# A minibinder against the Chloroflexota UPF0102 protein F4X46_07545

The starting design was a 65-residue minibinder that laid a helix and a strand against the UPF0102 protein F4X46_07545 from Chloroflexota. None of the binders here was made or assayed, so all structures and binding effects are computed predictions.

Target sequence: MRQTKEIGQRGERLARAYLRRQGYAILHSNWSCLDGELDIVARRAGSLVFVEVKTRRATNTEAALASINPKKRQRLLNAAYRYLHENGINPENPWRIDVIAIALAADGAATIAHVEDAFDW

Starting binder: QSSVGEVLAVALAMVPAVLRANSKPGEKKRVTLVIYPPLRPDEGEDDDDKRPVTTIPMTMPAAAQ

This is the structural model for those sequences.
Amino acid sequence: MRQTKEIGQRGERLARAYLRRQGYAILHSNWSCLDGELDIVARRAGSLVFVEVKTRRATNTEAALASINPKKRQRLLNAAYRYLHENGINPENPWRIDVIAIALAADGAATIAHVEDAFDW
Amino acid sequence: QSSVGEVLAVALAMVPAVLRANSKPGEKKRVTLVIYPPLRPDEGEDDDDKRPVTTIPMTMPAAAQ
């Protein structure tokens, strides 16, 4: 069984469930283009919100210190602008990029940390 | 250590790593924590959207650490 794929799938399920409970409407999951990928596209309170989901096992602290590298940041931004363009959305309308960080244990315990507006461009 | 404590500690460690890499120093960011207990014997991961959770809103400075 491929454990990394399974924890990522649970992480994205947790993220979507959390977002719905917080009043977000999920517009797309796992949207992709040649320039990059968007894990979740959501809307709340008149703003479009792109959500990057990072899931880790609670097995060592080194994994907890991992960050998004500069190339990944740029691909995420490029994918966000591509989404706006392909859906006819004026980029002057409010939009932001959030990160949901998720830690998982083998017995099913989990913690989500939702960081709003995580990127200062 | 309990599994809840372990995942909480790891998630809290991930937040500064995200902020340090991506946010300007001194910016305050809203962070919401959601804590899930271990699955009960009659539960599966498909029940995540139905499980009781603890939600903790907070604000963290981007330059912390």

The binder's helix lay across a largely nonpolar target surface that included Val99, Ala101, Ala103 and Val115. Its strand paired, backbone to backbone, with target Ala110, Ile112, His114 and Glu116. The turn between helix and strand met the target's loop around Asp120, while a long loop after the strand passed target Asp107 and reached the helix bearing Arg10, Arg13 and Arg21. Each design was built on the running best and compared with it, and all swaps refer to binder positions.

## The turn and the paired strand

Ser23Val replaced a binder serine that hydrogen-bonded to the backbone of target Ala118. With this swap, the modelled complex seemed about as tightly bound as the start, which remained the running best. Valine made no lasting contact, suggesting that the serine's bond contributed little.

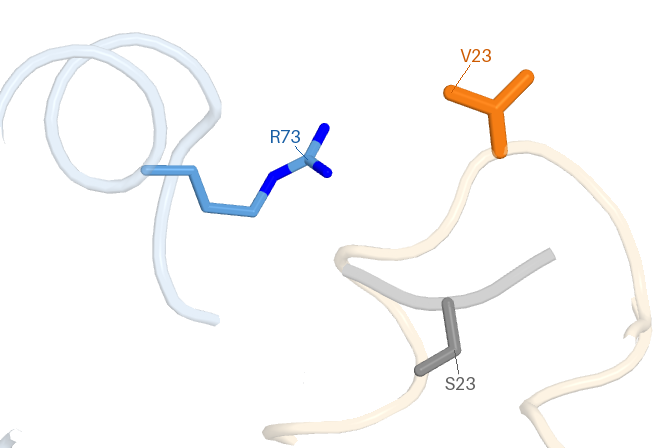
Ser23Val near target Arg73, with the old binder laid onto the new pose, the old side chain in gray, the new one in orange and target residues in blue. Each close-up shows one of several predicted models, with close polar atoms joined by dashes; the description keeps to bonds found in a majority of the models.

Val31Ala shortened a strand residue that only grazed target Ala113, His114 and Val115. In the model, it appeared to impair binding, and it was dropped. Alanine still rested on target Val115, so the contacts offered no clear explanation. Valine's greater preference for strands may have mattered.

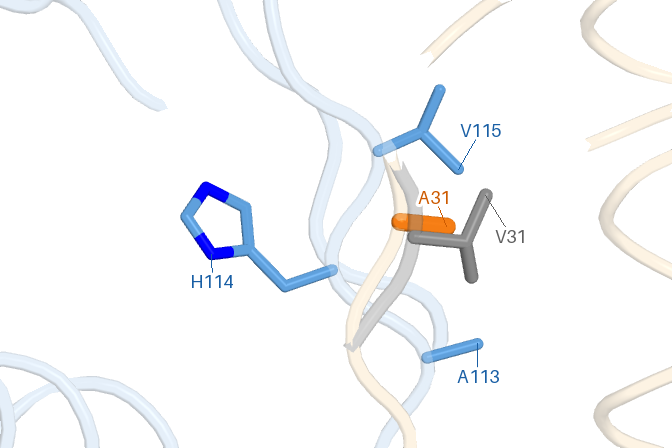
Val31Ala beside target Ala113, His114 and Val115.

Tyr36Gln removed a ring that lay against target Leu14, Ala110 and Ile112 and hydrogen-bonded to target Arg21. Predicted affinity stayed near that of the running best, and the swap was not kept. Glutamine held only the packing and backbone pairing with target Ala110, which implied that the ring was dispensable here.

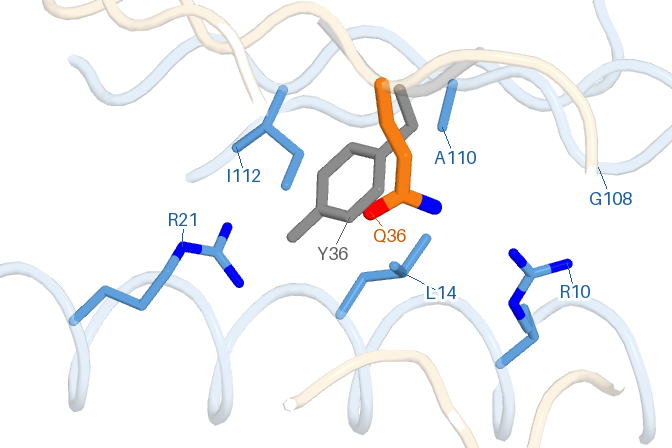
Tyr36Gln among target Leu14, Arg21, Ala110 and Ile112.

Leu33Phe/Pro38His/Leu39Gln changed three binder residues: Leu33 sat on target Ala113, Pro38 on target Asp107 and Ala109, and Leu39 on target Gly108, with a backbone bond to target Asp107. This variant was predicted to perform far worse than the running best and was discarded. It could not be placed reliably on the target, so neither new contacts nor a culprit could be identified.

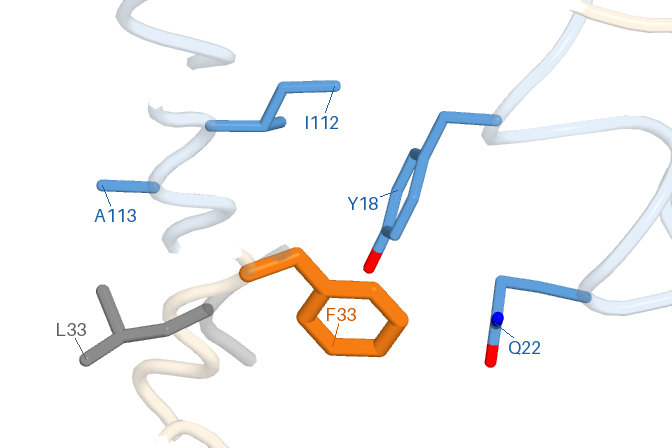
Leu33Phe with target Tyr18, Gln22, Ile112 and Ala113.

Arg30Val replaced an arginine that met target Glu116 through packing, backbone pairing and a salt bridge. The modelled complex seemed about as tightly bound, and the running best stood. Valine lost only the salt bridge, so the pairing probably mattered more than the charge.

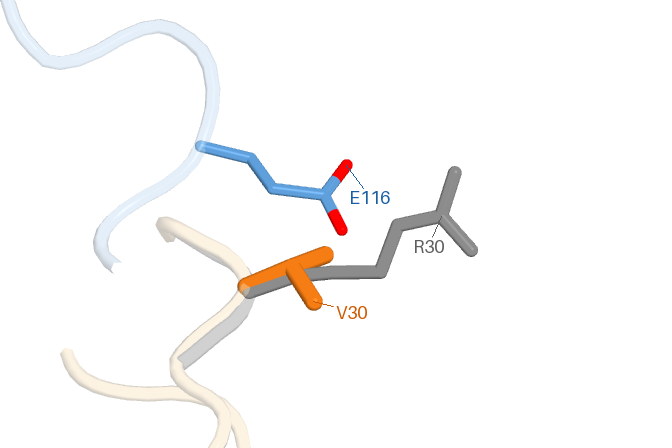
Arg30Val opposite target Glu116.

## The helix face and its neighbors

Leu19Gln put a polar group in place of a helix leucine that brushed target Val115. It was predicted to weaken binding and was set aside. Glutamine found no stable partner, and binder Ser23 lost its bond to target Ala118. The leucine may have helped hold the binder's helix and turn in position.

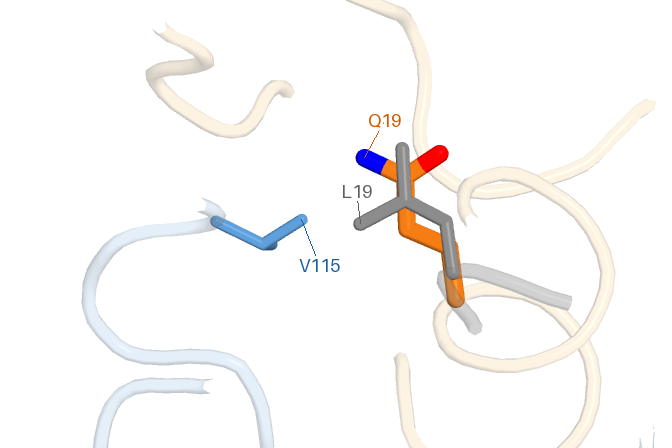
Leu19Gln near target Val115.

In Ala13Lys/Met14Ala/Lys29Arg, binder Ala13 had no regular contact, while binder Met14 nestled among target Lys54, Arg56, Ala64 and Ala101. Binder Lys29 bonded to the backbone of target Asp117 and formed a salt bridge with target Asp120. Computed affinity fell below the running best, and none of the swaps was kept. The pose shifted, with binder Ala14 touching target Glu62 instead, Lys13 touching nothing steadily and Arg29 lacking the salt bridge. Losing methionine's long nonpolar side chain was a plausible cause, though it was not tested alone.

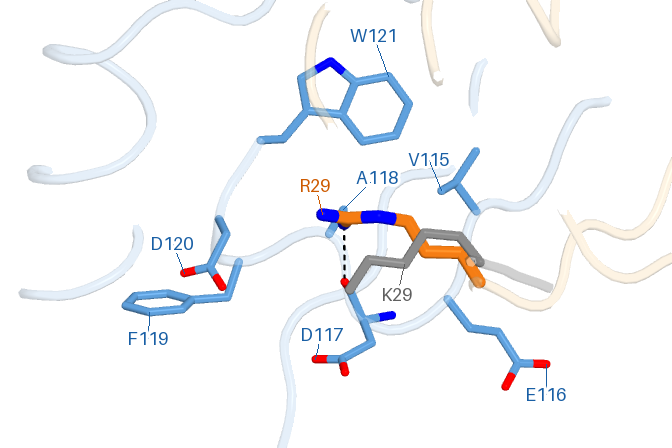
Lys29Arg beside the target stretch from Val115 to Trp121.

Val7Phe/Ala13Leu/Pro38Val enlarged binder Val7, which sat in a patch including target Ala58, Ala103, Leu104 and Ala110. It also changed binder Ala13, which had no steady partner, and Pro38, which lay on target Asp107 and Ala109. The variant was predicted to perform far worse and was dropped. Phenylalanine no longer reached target Ala103 or Leu104, binder Leu13 made no lasting contact, and Val38 kept only target Asp107. Nearby helix bonds to target Asp107 and Thr111 disappeared, as might happen if the ring was too bulky for the patch.

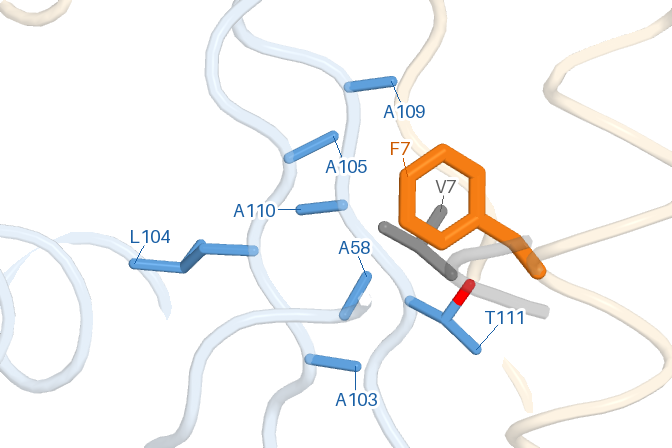
Val7Phe in the patch around target Ala58, Ala103, Ala105 and Ala110.

## The long loop

Leu39Arg changed the loop residue that rested on target Gly108 and made a backbone bond to target Asp107. With this swap, the modelled complex seemed more tightly bound, and it became the running best. Arginine kept both contacts, and binder Arg51 gained hydrogen bonds to target Arg21 and the Gly108 backbone, although some packing elsewhere was lost. A positive charge may suit the neighborhood of target Asp107, but no salt bridge appeared, so the benefit may have come from the loop resettling.

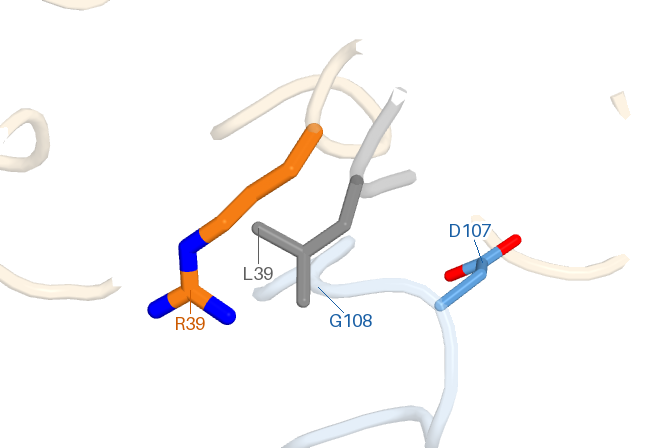
Leu39Arg next to target Asp107 and Gly108.

Tyr36Ala/Arg51Gly removed the binder's ring from target Leu14, Ala110 and Ile112, along with the arginine that bonded to target Arg21 and Gly108. In the model, the pair appeared to impair binding, and it was not adopted. Binder Ala36 retained just its backbone pairing, and Gly51 had no stable contact. Since glutamine had been tolerated at position 36, suspicion fell on position 51, without proof.

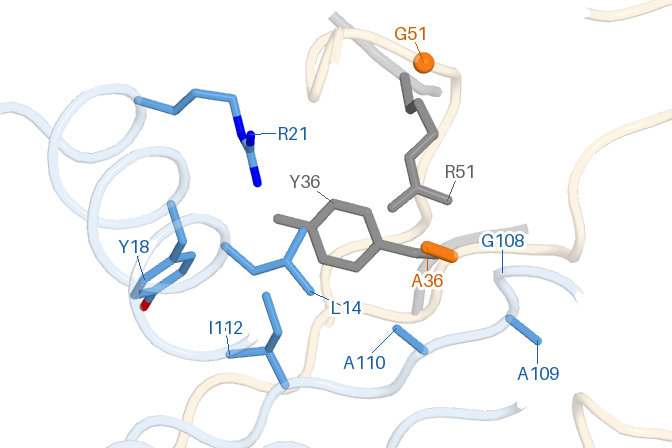
Tyr36Ala/Arg51Gly near target Leu14, Arg21, Gly108 and Ile112.

Arg51Tyr/Val53Leu replaced that same arginine and a binder valine that leaned on target Arg21. Predicted affinity diminished, leaving the running best unchanged. Neither new residue held on to the target, and binder Glu45 lost its salt bridge to target Arg13. The loop seemed to have lost part of its anchoring.

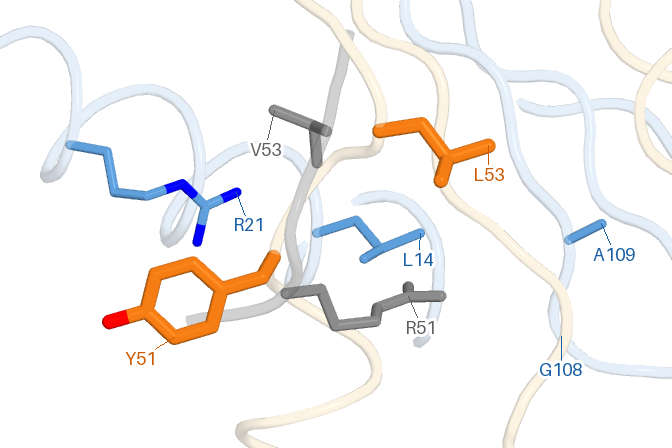
Arg51Tyr/Val53Leu near target Leu14, Arg21, Gly108 and Ala109.

Pro37Gln altered a loop residue that just skimmed target Gly108 and Ala109. The variant was predicted to perform on par with the running best and was not carried forward. Glutamine was equally peripheral, which probably explained the lack of effect.

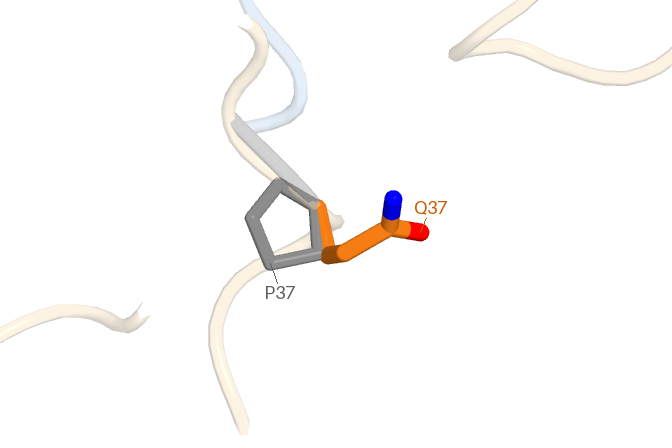
Pro37Gln, with no target residue close enough to be drawn.

## The ends of the helix and the flanking loops

Glu6Arg/Val7Ala changed binder Glu6, which grazed target Ala58, and Val7, in the patch around target Ala103 and Ala110. The modelled complex seemed more tightly bound, and the pair joined Leu39Arg in the running best. Binder Arg6 lay against target Ala58 and hydrogen-bonded to its backbone, while Ala7 still touched target Ala103 and Ala110. Arginine's reach and a smaller neighbor may have seated the helix better, but their contributions were not separated.

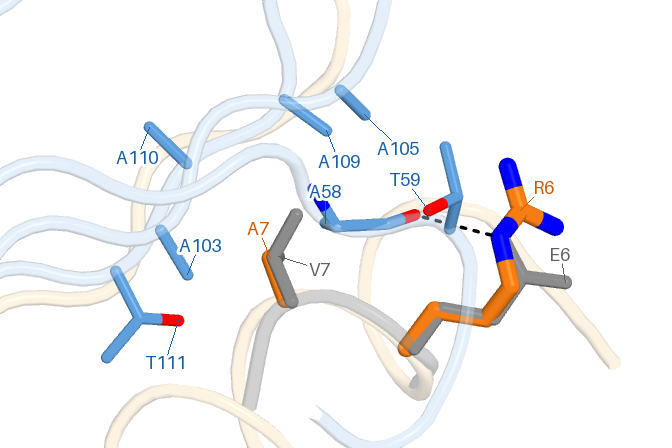
Glu6Arg/Val7Ala against target Ala58, Ala103 and Ala110.

Arg6Tyr/Tyr36Phe/Arg51Asn replaced the binder arginines that bonded to the backbones of target Ala58 and Gly108, and removed the hydroxyl from the ring lying on target Leu14 and Ile112. The combination was predicted to impair binding and was dropped. Binder Phe36 kept tyrosine's contacts, Tyr6 still touched target Ala58, and Asn51 kept the backbone bond to target Arg21. Both arginine bonds to the target backbone were gone, however, which could account for the decline.

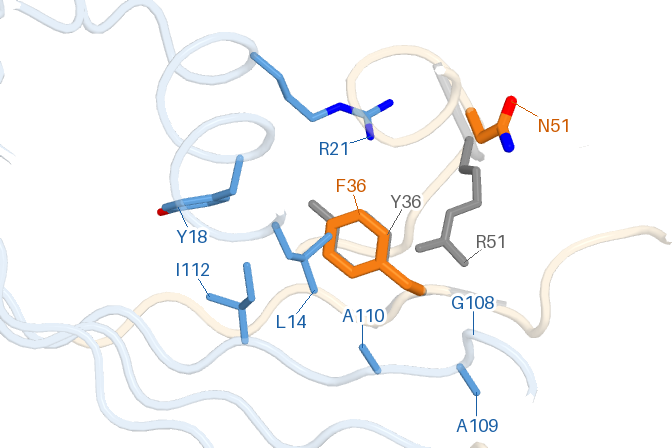
Tyr36Phe and Arg51Asn near target Leu14, Arg21, Gly108 and Ile112.

Arg20Val/Pro37Asn changed a helix arginine with no regular target contact and the proline skimming target Gly108 and Ala109. Computed affinity dropped, and the running best stood. The new residues stayed just as peripheral, so their contacts did not explain the result. Binder Ala17 did lose target Leu65, perhaps because valine, a poor helix former, unsettled the helix.

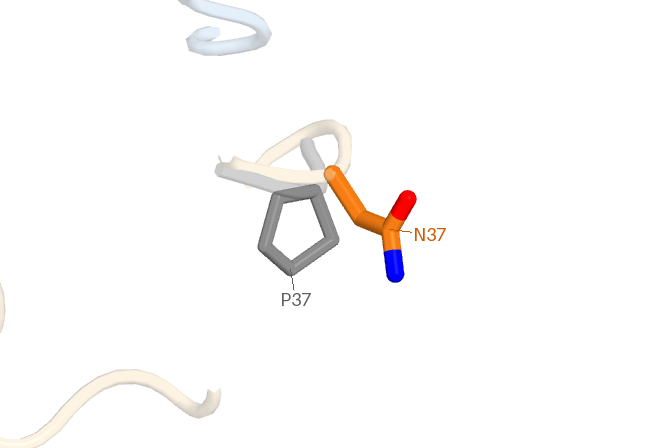
Pro37Asn, with no target residue near enough to show.

Val18Leu/Ser23Val/Lys29Arg involved binder Val18 on target Val99, Ser23 bonded to target Ala118, and Lys29 engaged with target Asp117 and Asp120. This variant was predicted to outperform the running best and took its place. Binder Leu18 stayed on target Val99, Arg29 kept all of lysine's contacts, and Val23 only brushed the target. Binder Asn22 also regained a hydrogen bond to target Arg73. Ser23Val had been neutral alone, so leucine's fit or arginine's reach seemed likelier contributors, though neither was isolated.

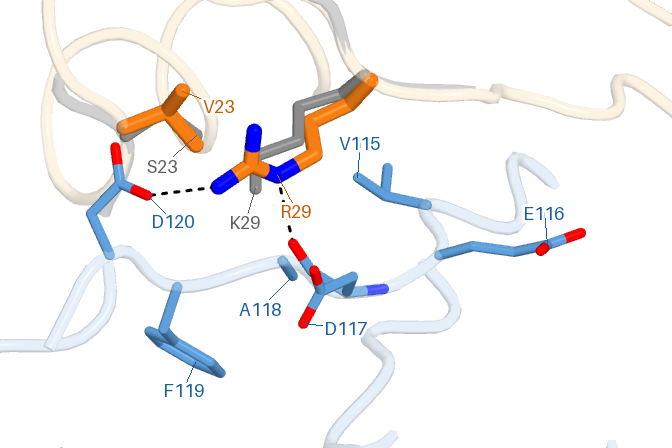
Ser23Val and Lys29Arg beside the target stretch from Val115 to Asp120.

Val23Tyr placed a large ring where valine had lightly touched target Ala118 and Asp120. The modelled complex seemed far more loosely bound, and the swap was discarded. Tyrosine hardly touched the target, while binder Asn22 and Lys24 both lost their backbone bonds to target Asp120. A turn that accepted serine or valine was probably distorted by the bulkier residue.

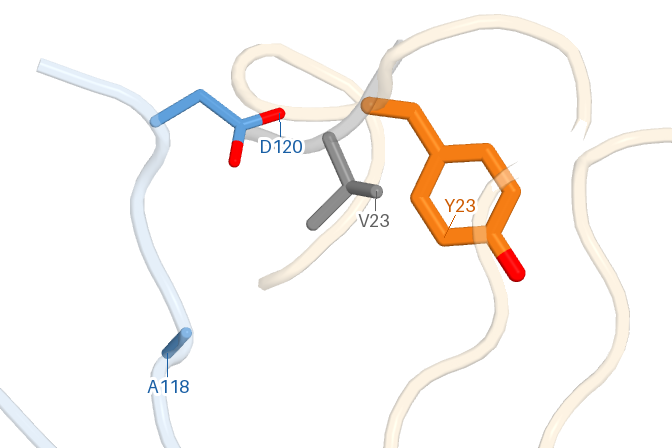
Val23Tyr near target Ala118 and Asp120.

Pro38Val, now on its own, replaced the proline lying on target Asp107 and Ala109. It appeared to leave predicted binding about the same and was not kept. Valine held on to target Asp107 only. This tolerance suggested that the earlier Val7Phe/Ala13Leu/Pro38Val loss came from the helix swaps, although the background differed.

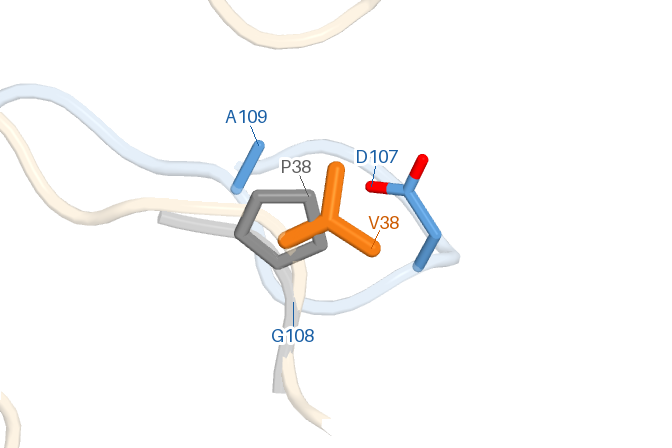
Pro38Val beside target Asp107, Gly108 and Ala109.

## The whole interface

The best design carried Glu6Arg/Val7Ala/Val18Leu/Ser23Val/Lys29Arg/Leu39Arg. It was predicted to bind far better than the start, with a confidently modelled interface.

Final binder: QSSVGRALAVALAMVPALLRANVKPGEKRRVTLVIYPPRRPDEGEDDDDKRPVTTIPMTMPAAAQ

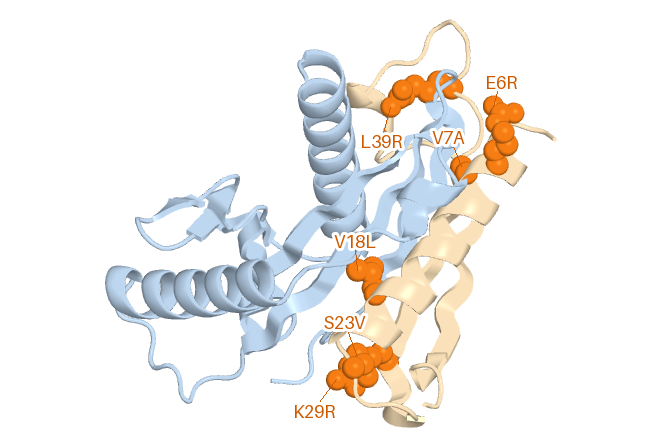
The final complex, with the target in pale blue, the binder in pale orange and side chains that differ from the start as orange spheres.

The predictions favored a binder that paired its strand with the target edge from Ala110 to Glu116 and laid a nonpolar helix face beside it. On that helix, the favored design had a small residue at position 7, methionine at 14 over target Ala101, leucine at 18 on target Val99, and arginine at 6 against target Ala58. At the turn, it held target Asp120 through the backbones of binder residues 22 and 24 and a positive side chain at 29. In the long loop, arginine was favored at 39, and every design that replaced binder Arg51 was predicted to bind less well. Apart from position 39, these side-chain preferences rested on combined swaps.

Binder positions 30, 36, 37 and 38 each tolerated a single swap. The predictions argued against a bulky ring at 23 and probably at 7, and against trading binder Leu19 for glutamine or Val31 for alanine, even though both had scarcely touched the target.